Client: I want to understand what makes a nanobody better against one target, a type II toxin-antitoxin system RelE/ParE family toxin from Cyanophyceae. The sequence I have may be one domain of it. Residues are numbered sequentially along each chain as shown, not by an antibody scheme.
Target sequence: MTHRILITPLANQDIDAHVNYLRVYNEKAAFRLFDAIRLTLTQIAKIPKIGVSYPLQNSRLAGLRKWPVKDFSNYIIFYLEKPEQIEVVRILHGARDVRFVLENDSSLD
Starting nanobody sequence: EVQLVESGGGLVQAGESLRLSCAASGSLGSIYYMGWYRQPPGKQREGVAAIFSGGSTEYAESVKGRFAISKANAKNTVYLQMNSLRPEDTAVYYCKVYGLLGDYWGQGTQVTVSS

This is the structural model for those sequences.
């Protein structure tokens, strides 16, 4: 069964910010990043448990998994498997304090 | 399911203006760009204008200064203001979305500019 992909508003903002930032310096890389995110999400939808478990104290994110974007491993997709859907919670750059960001994420309230 | 519906085409005389609109339905997710392509009679489809998610725009050289692309505040509608139209602008105009969840094309709207 193929899960539907649901992108949270904050995950969409993450993608927009990453791609637009990179586009300023390297338009080809920005395009490739966007396309790589598309392909990686398709992979997750086909194999929802491919991501590594990423446990947090934030109970709203119980069951969170992480998976790197293909060819752009510094960009990490954080997602939840739900019945018949994949909820993409955030897409964060690994240089950030991702645990602090996710533990204090208010976008899921 | 995402659908793109173009409107605003028609027959006008050279020098006149038209405004095309493209309304997208459904959940698009993040969008790399929204834009307009055109296919002149007997020719291949060519890019006309694009607006990127950060708000920057790009235009084909042949339309710079005459055409303007913009987005509605709702973010699911894109417009193409076409001023100072010329007979060579005659084409079927297609809306395109290059989005996170897929590539989408409208069915096209005819623009005919008579001299």
């Amino acid at each position: 069964m193929t899960h539907r992909i649901l992108i949270t508003p904050l995950a969409n903002q993450d993608i927009d910010a990453h791609v637009n930032y990179l586009r300023v310096y390297n338009e080809k890389a920005a395009f490739r990043l966007f396309d790589a995110i598309r392909l990686t999400l398709t992979q997750i939808a086909k194999i929802p448990k491919i991501g590594v478990s990423y446990p947090l104290q934030n109970s709203r994110l119980a069951g969170l998994r992480k998976w790197p974007v293909k060819d752009f491993s510094n960009y990490i997709i954080f997602y939840l498997e739900k019945p018949e859907q994949i909820e993409v919670v955030r897409i964060l750059h690994g240089a950030r304090d991702v645990r602090f960001v996710l533990e204090n994420d208010s976008s899921l309230d | 399911e995402v659908q793109l519906v173009e409107s605003g085409g028609g027959l006008v005389q050279a020098g006149e203006s038209l405004r095309l609109s493209c309304a997208a339905s459904g959940s698009l997710g993040s969008i790399y760009y929204m834009g307009w392509y055109r296919q002149p009679p007997g020719k291949q489809r060519e890019g006309v204008a694009a607006i990127f998610s950060g708000g920057s725009t790009e235009y084909a050289e042949s339309v710079k200064g005459r055409f303007a692309i913009s987005k509605a505040n709702a973010k699911n509608t894109v417009y193409l203001q076409m001023n100072s139209l010329r007979p060579e602008d005659t084409a079927v105009y297609y809306c395109k979305v290059y989005g996170l969840l897929g590539d989408y094309w409208g069915q096209g709207t005819q623009v005919t500019v008579s001299s």
How does this starting design sit?

Consultant: All three binding loops touch the target, mostly along its helices. In the first loop, binder Ser30 hydrogen-bonds with target Asn12 and Asp16 and rests on Ile15, while binder Tyr32 lies against target Val19, Ala30, Phe31 and Phe34. In the second, Phe52 leans on target Arg23, Ser53 and the backbone of Gly54 hydrogen-bond with target Asn20, and Glu58 sits near target Glu27, a like charge. The third loop brings Tyr98 to target Phe31, Phe34, Asp35 and Arg38, buries Leu100 among target Ile7, Ile15, Phe34, Ile37, Arg38 and Leu41, sets Leu101 on target Ile5, and pairs Asp103 with target Arg38 in a salt bridge. The structures are models, and whether each swap helps or hurts binding is likewise a computed prediction that no experiment has confirmed.

Client: Take the third loop first. What does glutamate in place of Asp103 do?

Consultant: Predicted affinity is lower. In the parent sequence, Asp103 forms a salt bridge with target Arg38. Glutamate keeps the negative charge but is longer, and that extra length may not suit the site. The model gives no dependable placement for the variant, so its contacts can't settle the matter. The parent sequence stays as it was.

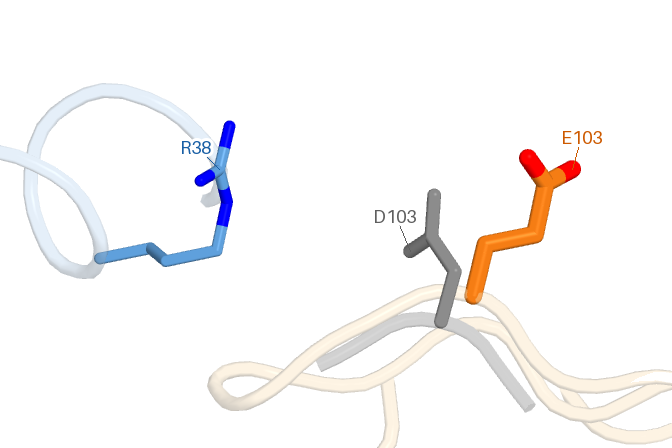
Glutamate in place of Asp103, near target Arg38; the old side chain is gray, the new one orange and the target's residues blue. Only one of the repeated predictions is pictured each time, with dashes for its possible hydrogen bonds; only those that persist from model to model count as bonds in the text.

Client: And in the second loop, arginine in place of Gly54?

Consultant: This candidate underperforms the parent sequence in silico, so it is set aside. Gly54 offers target Asn20 a hydrogen bond from its backbone and has no side chain of its own. A long arginine probably crowds that spot, though the variant's pose is too uncertain to show it.

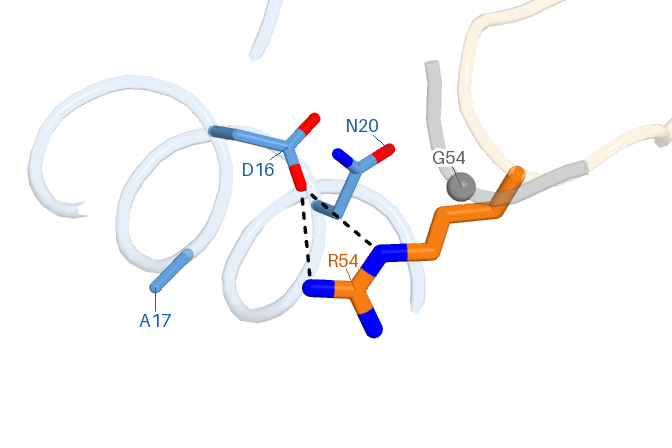
Arginine in place of Gly54, with target Asp16, Ala17 and Asn20.

Client: Next is a pair: isoleucine in place of Ser30 in the first loop, with leucine in place of Gly99 in the third.

Consultant: The pair is computed to be strongly unfavorable and is not carried forward. Ser30 makes several hydrogen bonds to target Asn12 and Asp16, and isoleucine's side chain can make none, which is a likely part of the loss. Gly99 only skims target Phe34 and Arg38. With no trustworthy pose and two swaps at once, the blame can't be divided.

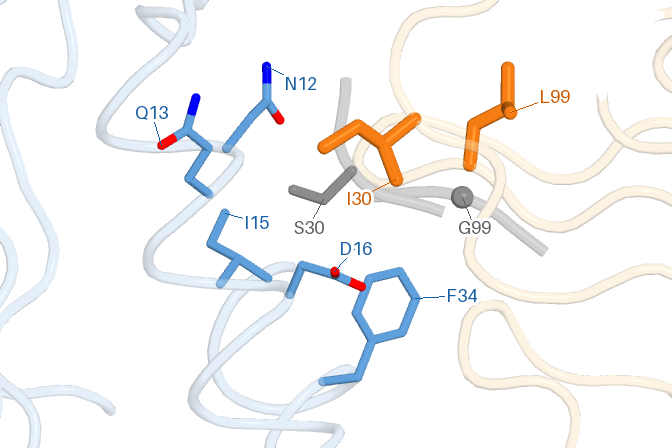
Isoleucine in place of Ser30 and leucine in place of Gly99, with target Asn12, Gln13, Ile15, Asp16 and Phe34.

Client: What about Gly99 alone, with glutamine in its place?

Consultant: Computed binding goes down, and the parent sequence stands. Glycine passes close to target Phe34 and Arg38 without filling any space there. Adding a side chain of this size may disturb the fit, but the variant has no reliable modelled position to confirm that.

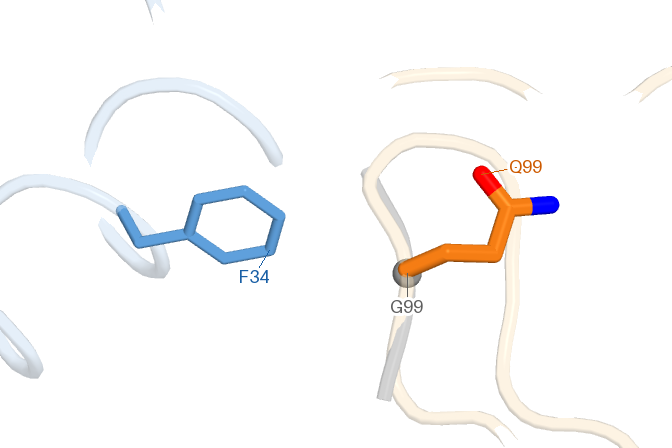
Glutamine in place of Gly99, beside target Phe34.

Client: Another pair: asparagine in place of Ser53 in the second loop, and isoleucine in place of Leu100 in the third.

Consultant: It is expected to be a much stronger binder, and it becomes the parent sequence. Asn53 hydrogen-bonds with target Asp16 as well as Asn20, where Ser53 reached only Asn20. Ile100 keeps most of leucine's greasy contacts but gives up target Leu41. Nearby, the backbone of Gly99 gains a hydrogen bond to target Arg38 and Leu101 gains contact with target Ile7, while Gly54 loses its bond to target Asn20. Asparagine's extra polar reach is a plausible contributor, but the two swaps arrive together and neither can claim the gain.

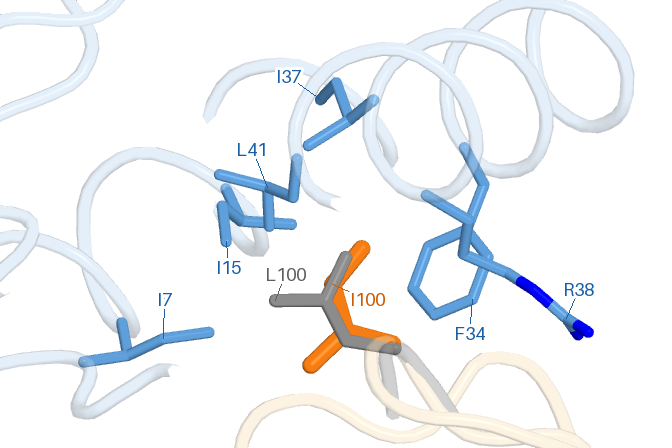
Isoleucine in place of Leu100, with target Ile7, Ile15, Phe34, Ile37, Arg38 and Leu41.

Client: Back in the first loop, how does tyrosine in place of Ile31 fare?

Consultant: Predicted affinity is higher, so Tyr31 joins the parent sequence. Isoleucine only grazes target Phe34; tyrosine grazes Phe34 and Asp16. Neighboring Tyr32 gains a side-chain hydrogen bond to the backbone of target Glu27, while Ile100 loses touch with target Arg38. An aromatic ring may simply suit the space beside Phe34 better, though the direct contacts are light.

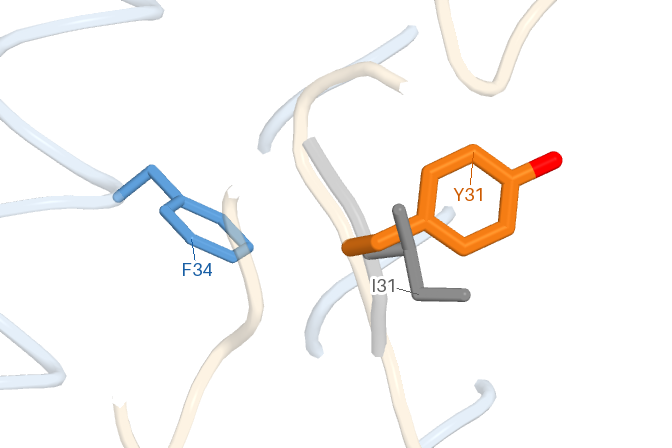
Tyrosine in place of Ile31, near target Phe34.

Client: Would arginine in place of Ser30 make use of target Asp16?

Consultant: It does, yet the candidate is predicted to bind far more weakly and is dropped. Arg30 forms a salt bridge with target Asp16 and lies against Asn12, but the serine's hydrogen bonds to Asn12 and its contact with Ile15 are gone. The likeliest reading is that arginine is too bulky for a spot that fits a small polar residue, and the new charge pair doesn't compensate.

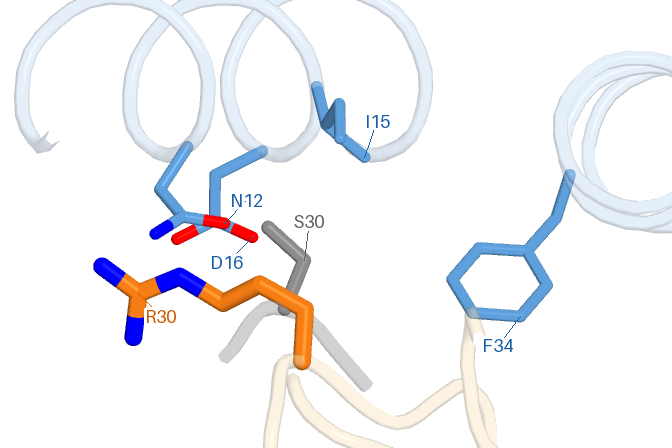
Arginine in place of Ser30, with target Asn12, Ile15, Asp16 and Phe34.

Client: In the second loop, what follows from asparagine in place of Phe52?

Consultant: Predicted affinity barely moves, and the parent sequence is kept. Phe52 leans on target Arg23; Asn52 instead hydrogen-bonds with target Glu27, and Asn53 picks up a bond to Arg23. Against that, Tyr32 loses its contacts with Arg23 and its bond to the backbone of Glu27. New polar contacts seem to offset the lost ones.

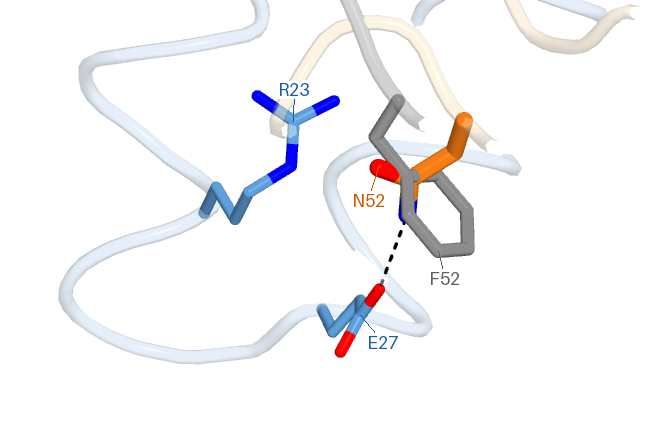
Asparagine in place of Phe52, with target Arg23 and Glu27.

Client: Gly99 sits near target Arg38. Does aspartate in its place help?

Consultant: No, it is computed to be highly unfavorable, and the parent sequence remains. The backbone bond from position 99 to target Arg38 survives, and Ile100 touches Arg38 again. But Tyr32 lets go of target Arg23, and Asn53 loses its bond to target Asn20. A side chain at this position may shift the loops, though these contacts don't fully explain so large a drop.

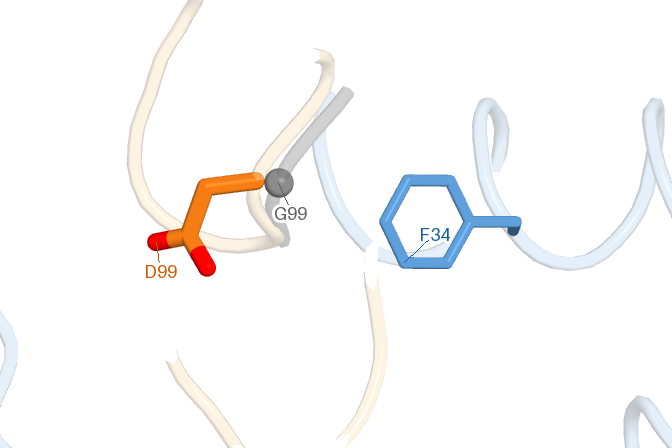
Aspartate in place of Gly99, beside target Phe34.

Client: Threonine in place of Ser30 is a gentler swap. What happens there?

Consultant: The two are level in silico, so the parent sequence keeps its serine. Thr30 retains the backbone hydrogen bond to target Asn12, a bond to Asp16 and contact with Ile15. It gives up the side-chain bonds to Asn12, and Tyr32 loses its bond to the backbone of target Glu27. Threonine is still small and still carries a hydroxyl, which probably explains why it is tolerated.

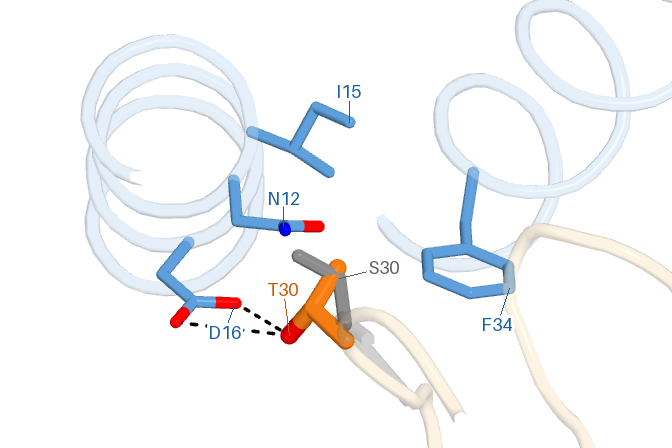
Threonine in place of Ser30, with target Asn12, Ile15, Asp16 and Phe34.

Client: Now two large residues in the third loop: tryptophan in place of Gly99 and tyrosine in place of Gly102.

Consultant: This candidate falls far below the parent sequence in predicted affinity and goes no further. Trp99 keeps the backbone bond to target Arg38, and Tyr102 merely brushes Arg38, as the glycine does. The losses lie elsewhere: Tyr32 from the backbone of target Glu27, and Leu101 from target Ile7. Added bulk may be straining the loop, but which residue is responsible can't be told.

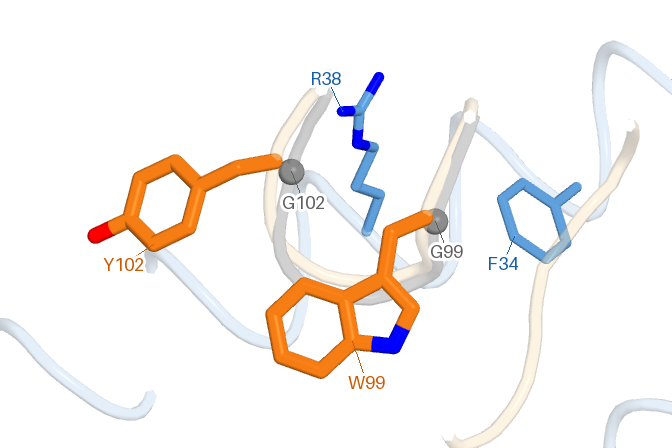
Tryptophan in place of Gly99 and tyrosine in place of Gly102, with target Phe34 and Arg38.

Client: And phenylalanine alone in place of Gly99?

Consultant: It is expected to be a weaker binder, so glycine stays. Phe99 loses the backbone hydrogen bond to target Arg38 and makes only glancing contact with Phe34 and Arg38. Ile100 regains Arg38, which evidently isn't enough. The ring's size probably gets in the way of the backbone's approach.

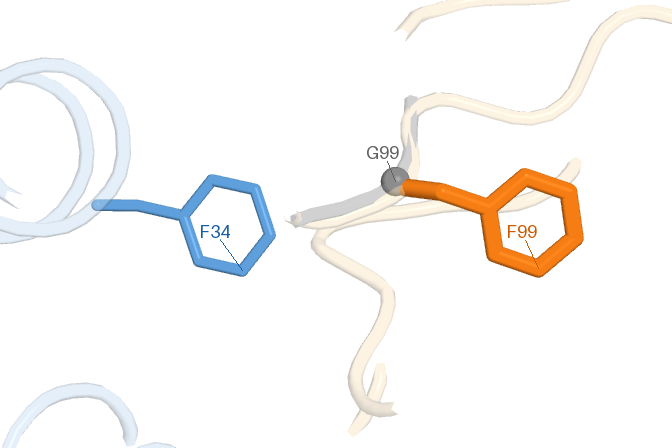
Phenylalanine in place of Gly99, beside target Phe34.

Client: One position earlier, what does lysine in place of Tyr98 do?

Consultant: It outperforms the parent sequence in silico and is carried forward. Tyr98 rests on target Phe31, Phe34 and Arg38 and hydrogen-bonds with Asp35 and Arg38. Lys98 still covers the two phenylalanines and forms a salt bridge with Asp35. The costs are a like charge near Arg38 and the loss of Tyr32's bond to target Arg23. Pairing opposite charges at Asp35 probably outweighs them.

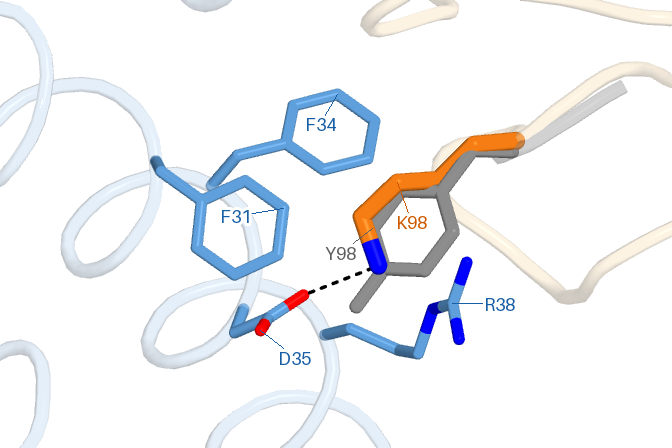
Lysine in place of Tyr98, with target Phe31, Phe34, Asp35 and Arg38.

Client: Another pair: phenylalanine in place of Tyr31, and leucine in place of Phe52.

Consultant: Computed binding stays about where it was, and neither swap is adopted. Phe31 grazes target Asp16 and Phe34 just as tyrosine does, and Leu52 still leans on target Arg23. Tyr32 gains a hydrogen bond to Arg23 while Ser56 loses one. Each new residue is greasy and makes much the same contacts as the old, which fits the level result, although opposing effects could also cancel.

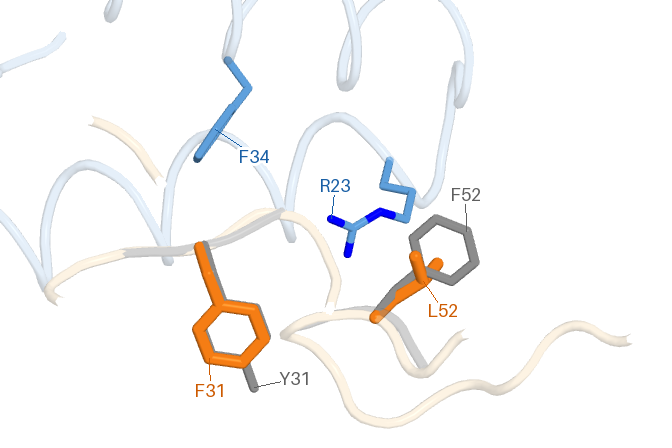
Phenylalanine in place of Tyr31 and leucine in place of Phe52, with target Arg23 and Phe34.

Client: What of threonine in place of Gly29 together with alanine in place of Asp103?

Consultant: Predicted affinity is much lower, and the parent sequence is unchanged. Asp103 holds target Arg38 in a salt bridge that uncharged alanine can't form, a probable source of loss. Gly29 only skims target Asn12. The variant can't be placed with confidence, and the swaps aren't separated.

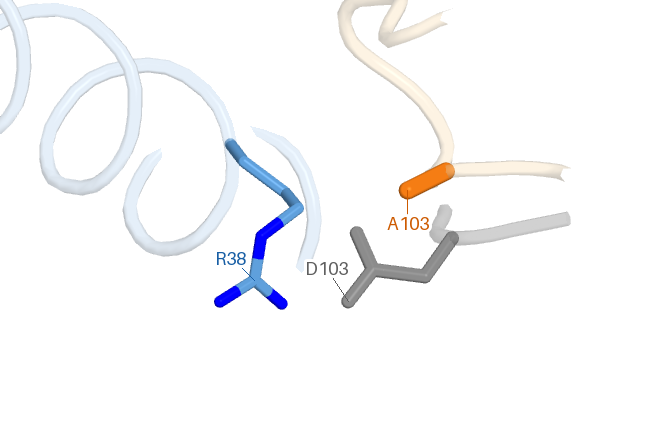
Alanine in place of Asp103, near target Arg38.

Client: Does serine in place of Gly102 change anything?

Consultant: Hardly; it is predicted to bind about as well as the parent sequence, which is retained. Gly102 brushes target Arg38, and Ser102 hydrogen-bonds to it through its backbone. The serine side chain is small enough to be accepted, it seems, but the extra bond brings no predicted benefit.

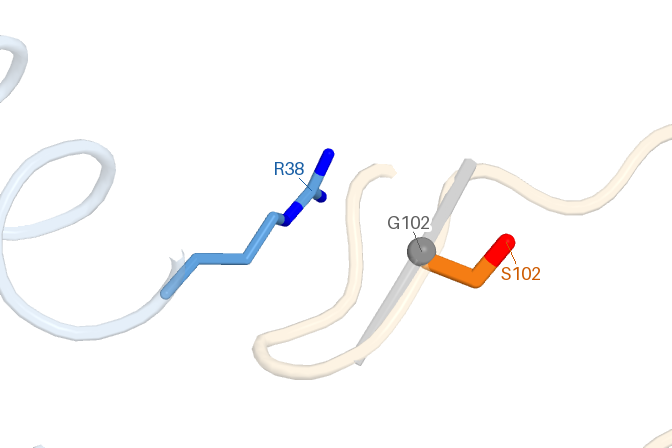
Serine in place of Gly102, near target Arg38.

Client: How much does the side chain at position 100 matter? Try glycine in place of Ile100.

Consultant: This swap is computed to be severely unfavorable, and isoleucine stays. Ile100 rests against target Ile7, Ile15, Phe34 and Ile37, with a backbone hydrogen bond to Arg38. Glycine has no side chain to fill that greasy pocket, the likely reason for the drop, though no firm pose exists for the variant.

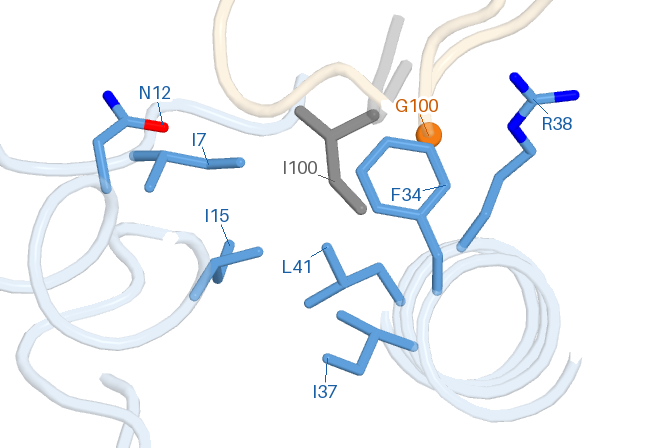
Glycine in place of Ile100, laid onto the earlier design's pose, with target Ile7, Asn12, Ile15, Phe34, Ile37, Arg38 and Leu41.

Client: And glutamine in place of Lys98?

Consultant: It is expected to be a far weaker binder, so lysine remains. The salt bridge with target Asp35 disappears, and Gln98 makes only slight contact with Phe31, Phe34 and Arg38. Glutamine is polar but uncharged, so it can't replace the charge pairing.

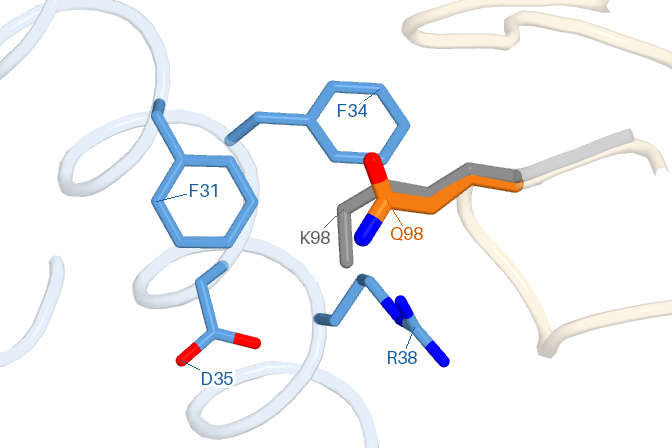
Glutamine in place of Lys98, with target Phe31, Phe34, Asp35 and Arg38.

Client: Then tryptophan in place of Ile100, to fill the pocket more?

Consultant: Computed binding goes down sharply, and the parent sequence holds. Ile100 already meets target Ile7, Ile15, Phe34 and Ile37. Tryptophan is greasy too but much larger, so it is probably too big for the space. The model can't place it reliably.

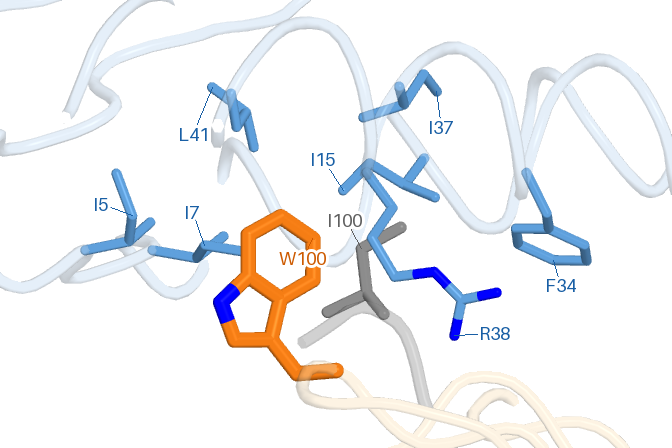
Tryptophan in place of Ile100, with target Ile5, Ile7, Ile15, Phe34, Ile37, Arg38 and Leu41.

Client: Which sequence comes out best overall?

Consultant: The parent sequence as it now stands, with Tyr31, Asn53, Lys98 and Ile100. Its predicted affinity is far higher than the starting design's, and its modelled interface is confident.
Best sequence: EVQLVESGGGLVQAGESLRLSCAASGSLGSYYYMGWYRQPPGKQREGVAAIFNGGSTEYAESVKGRFAISKANAKNTVYLQMNSLRPEDTAVYYCKVKGILGDYWGQGTQVTVSS

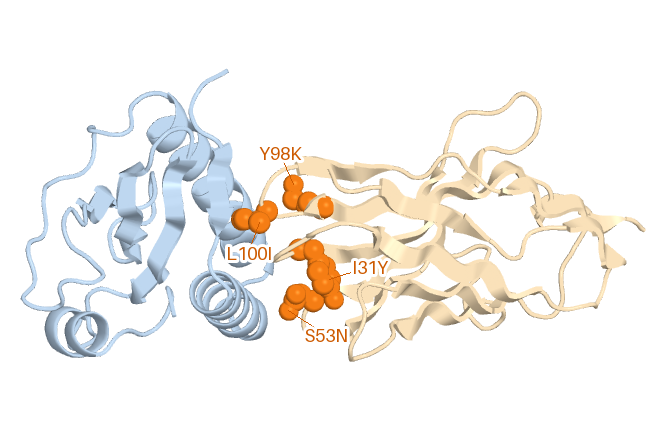
The whole final complex, target pale blue and binder pale orange, with the side chains that differ from the start as orange spheres.

Client: So what does this target want from a binder?

Consultant: The predictions favor a medium-sized greasy residue at position 100, set among target Ile7, Ile15, Phe34 and Ile37; glycine and tryptophan both fail there. Position 98 wants a positive charge for target Asp35: lysine beats tyrosine, and glutamine does badly. Position 103 favors aspartate facing target Arg38, since glutamate is worse and alanine, tested only alongside Thr29, is much worse.

In the first loop, position 30 needs a small hydroxyl residue near target Asn12 and Asp16. Serine and threonine are level, arginine is poor, and isoleucine fails in a pair. Position 31 favors an aromatic residue: tyrosine improves on isoleucine, and phenylalanine holds level alongside Leu52. Tyr32, never varied, covers target Phe31 and Phe34.

In the second loop, Asn53 reaches target Asp16 and Asn20, but its gain came with Ile100, so its own share is unknown. Position 52 is forgiving. Gly54 is better left alone, at least as far as arginine goes.

Above all, avoid adding a side chain at position 99. Glutamine, aspartate and phenylalanine each lower predicted affinity there, and leucine and tryptophan do so in pairs. Position 102 accepts serine; tyrosine there was tried only beside Trp99, so its own effect remains open.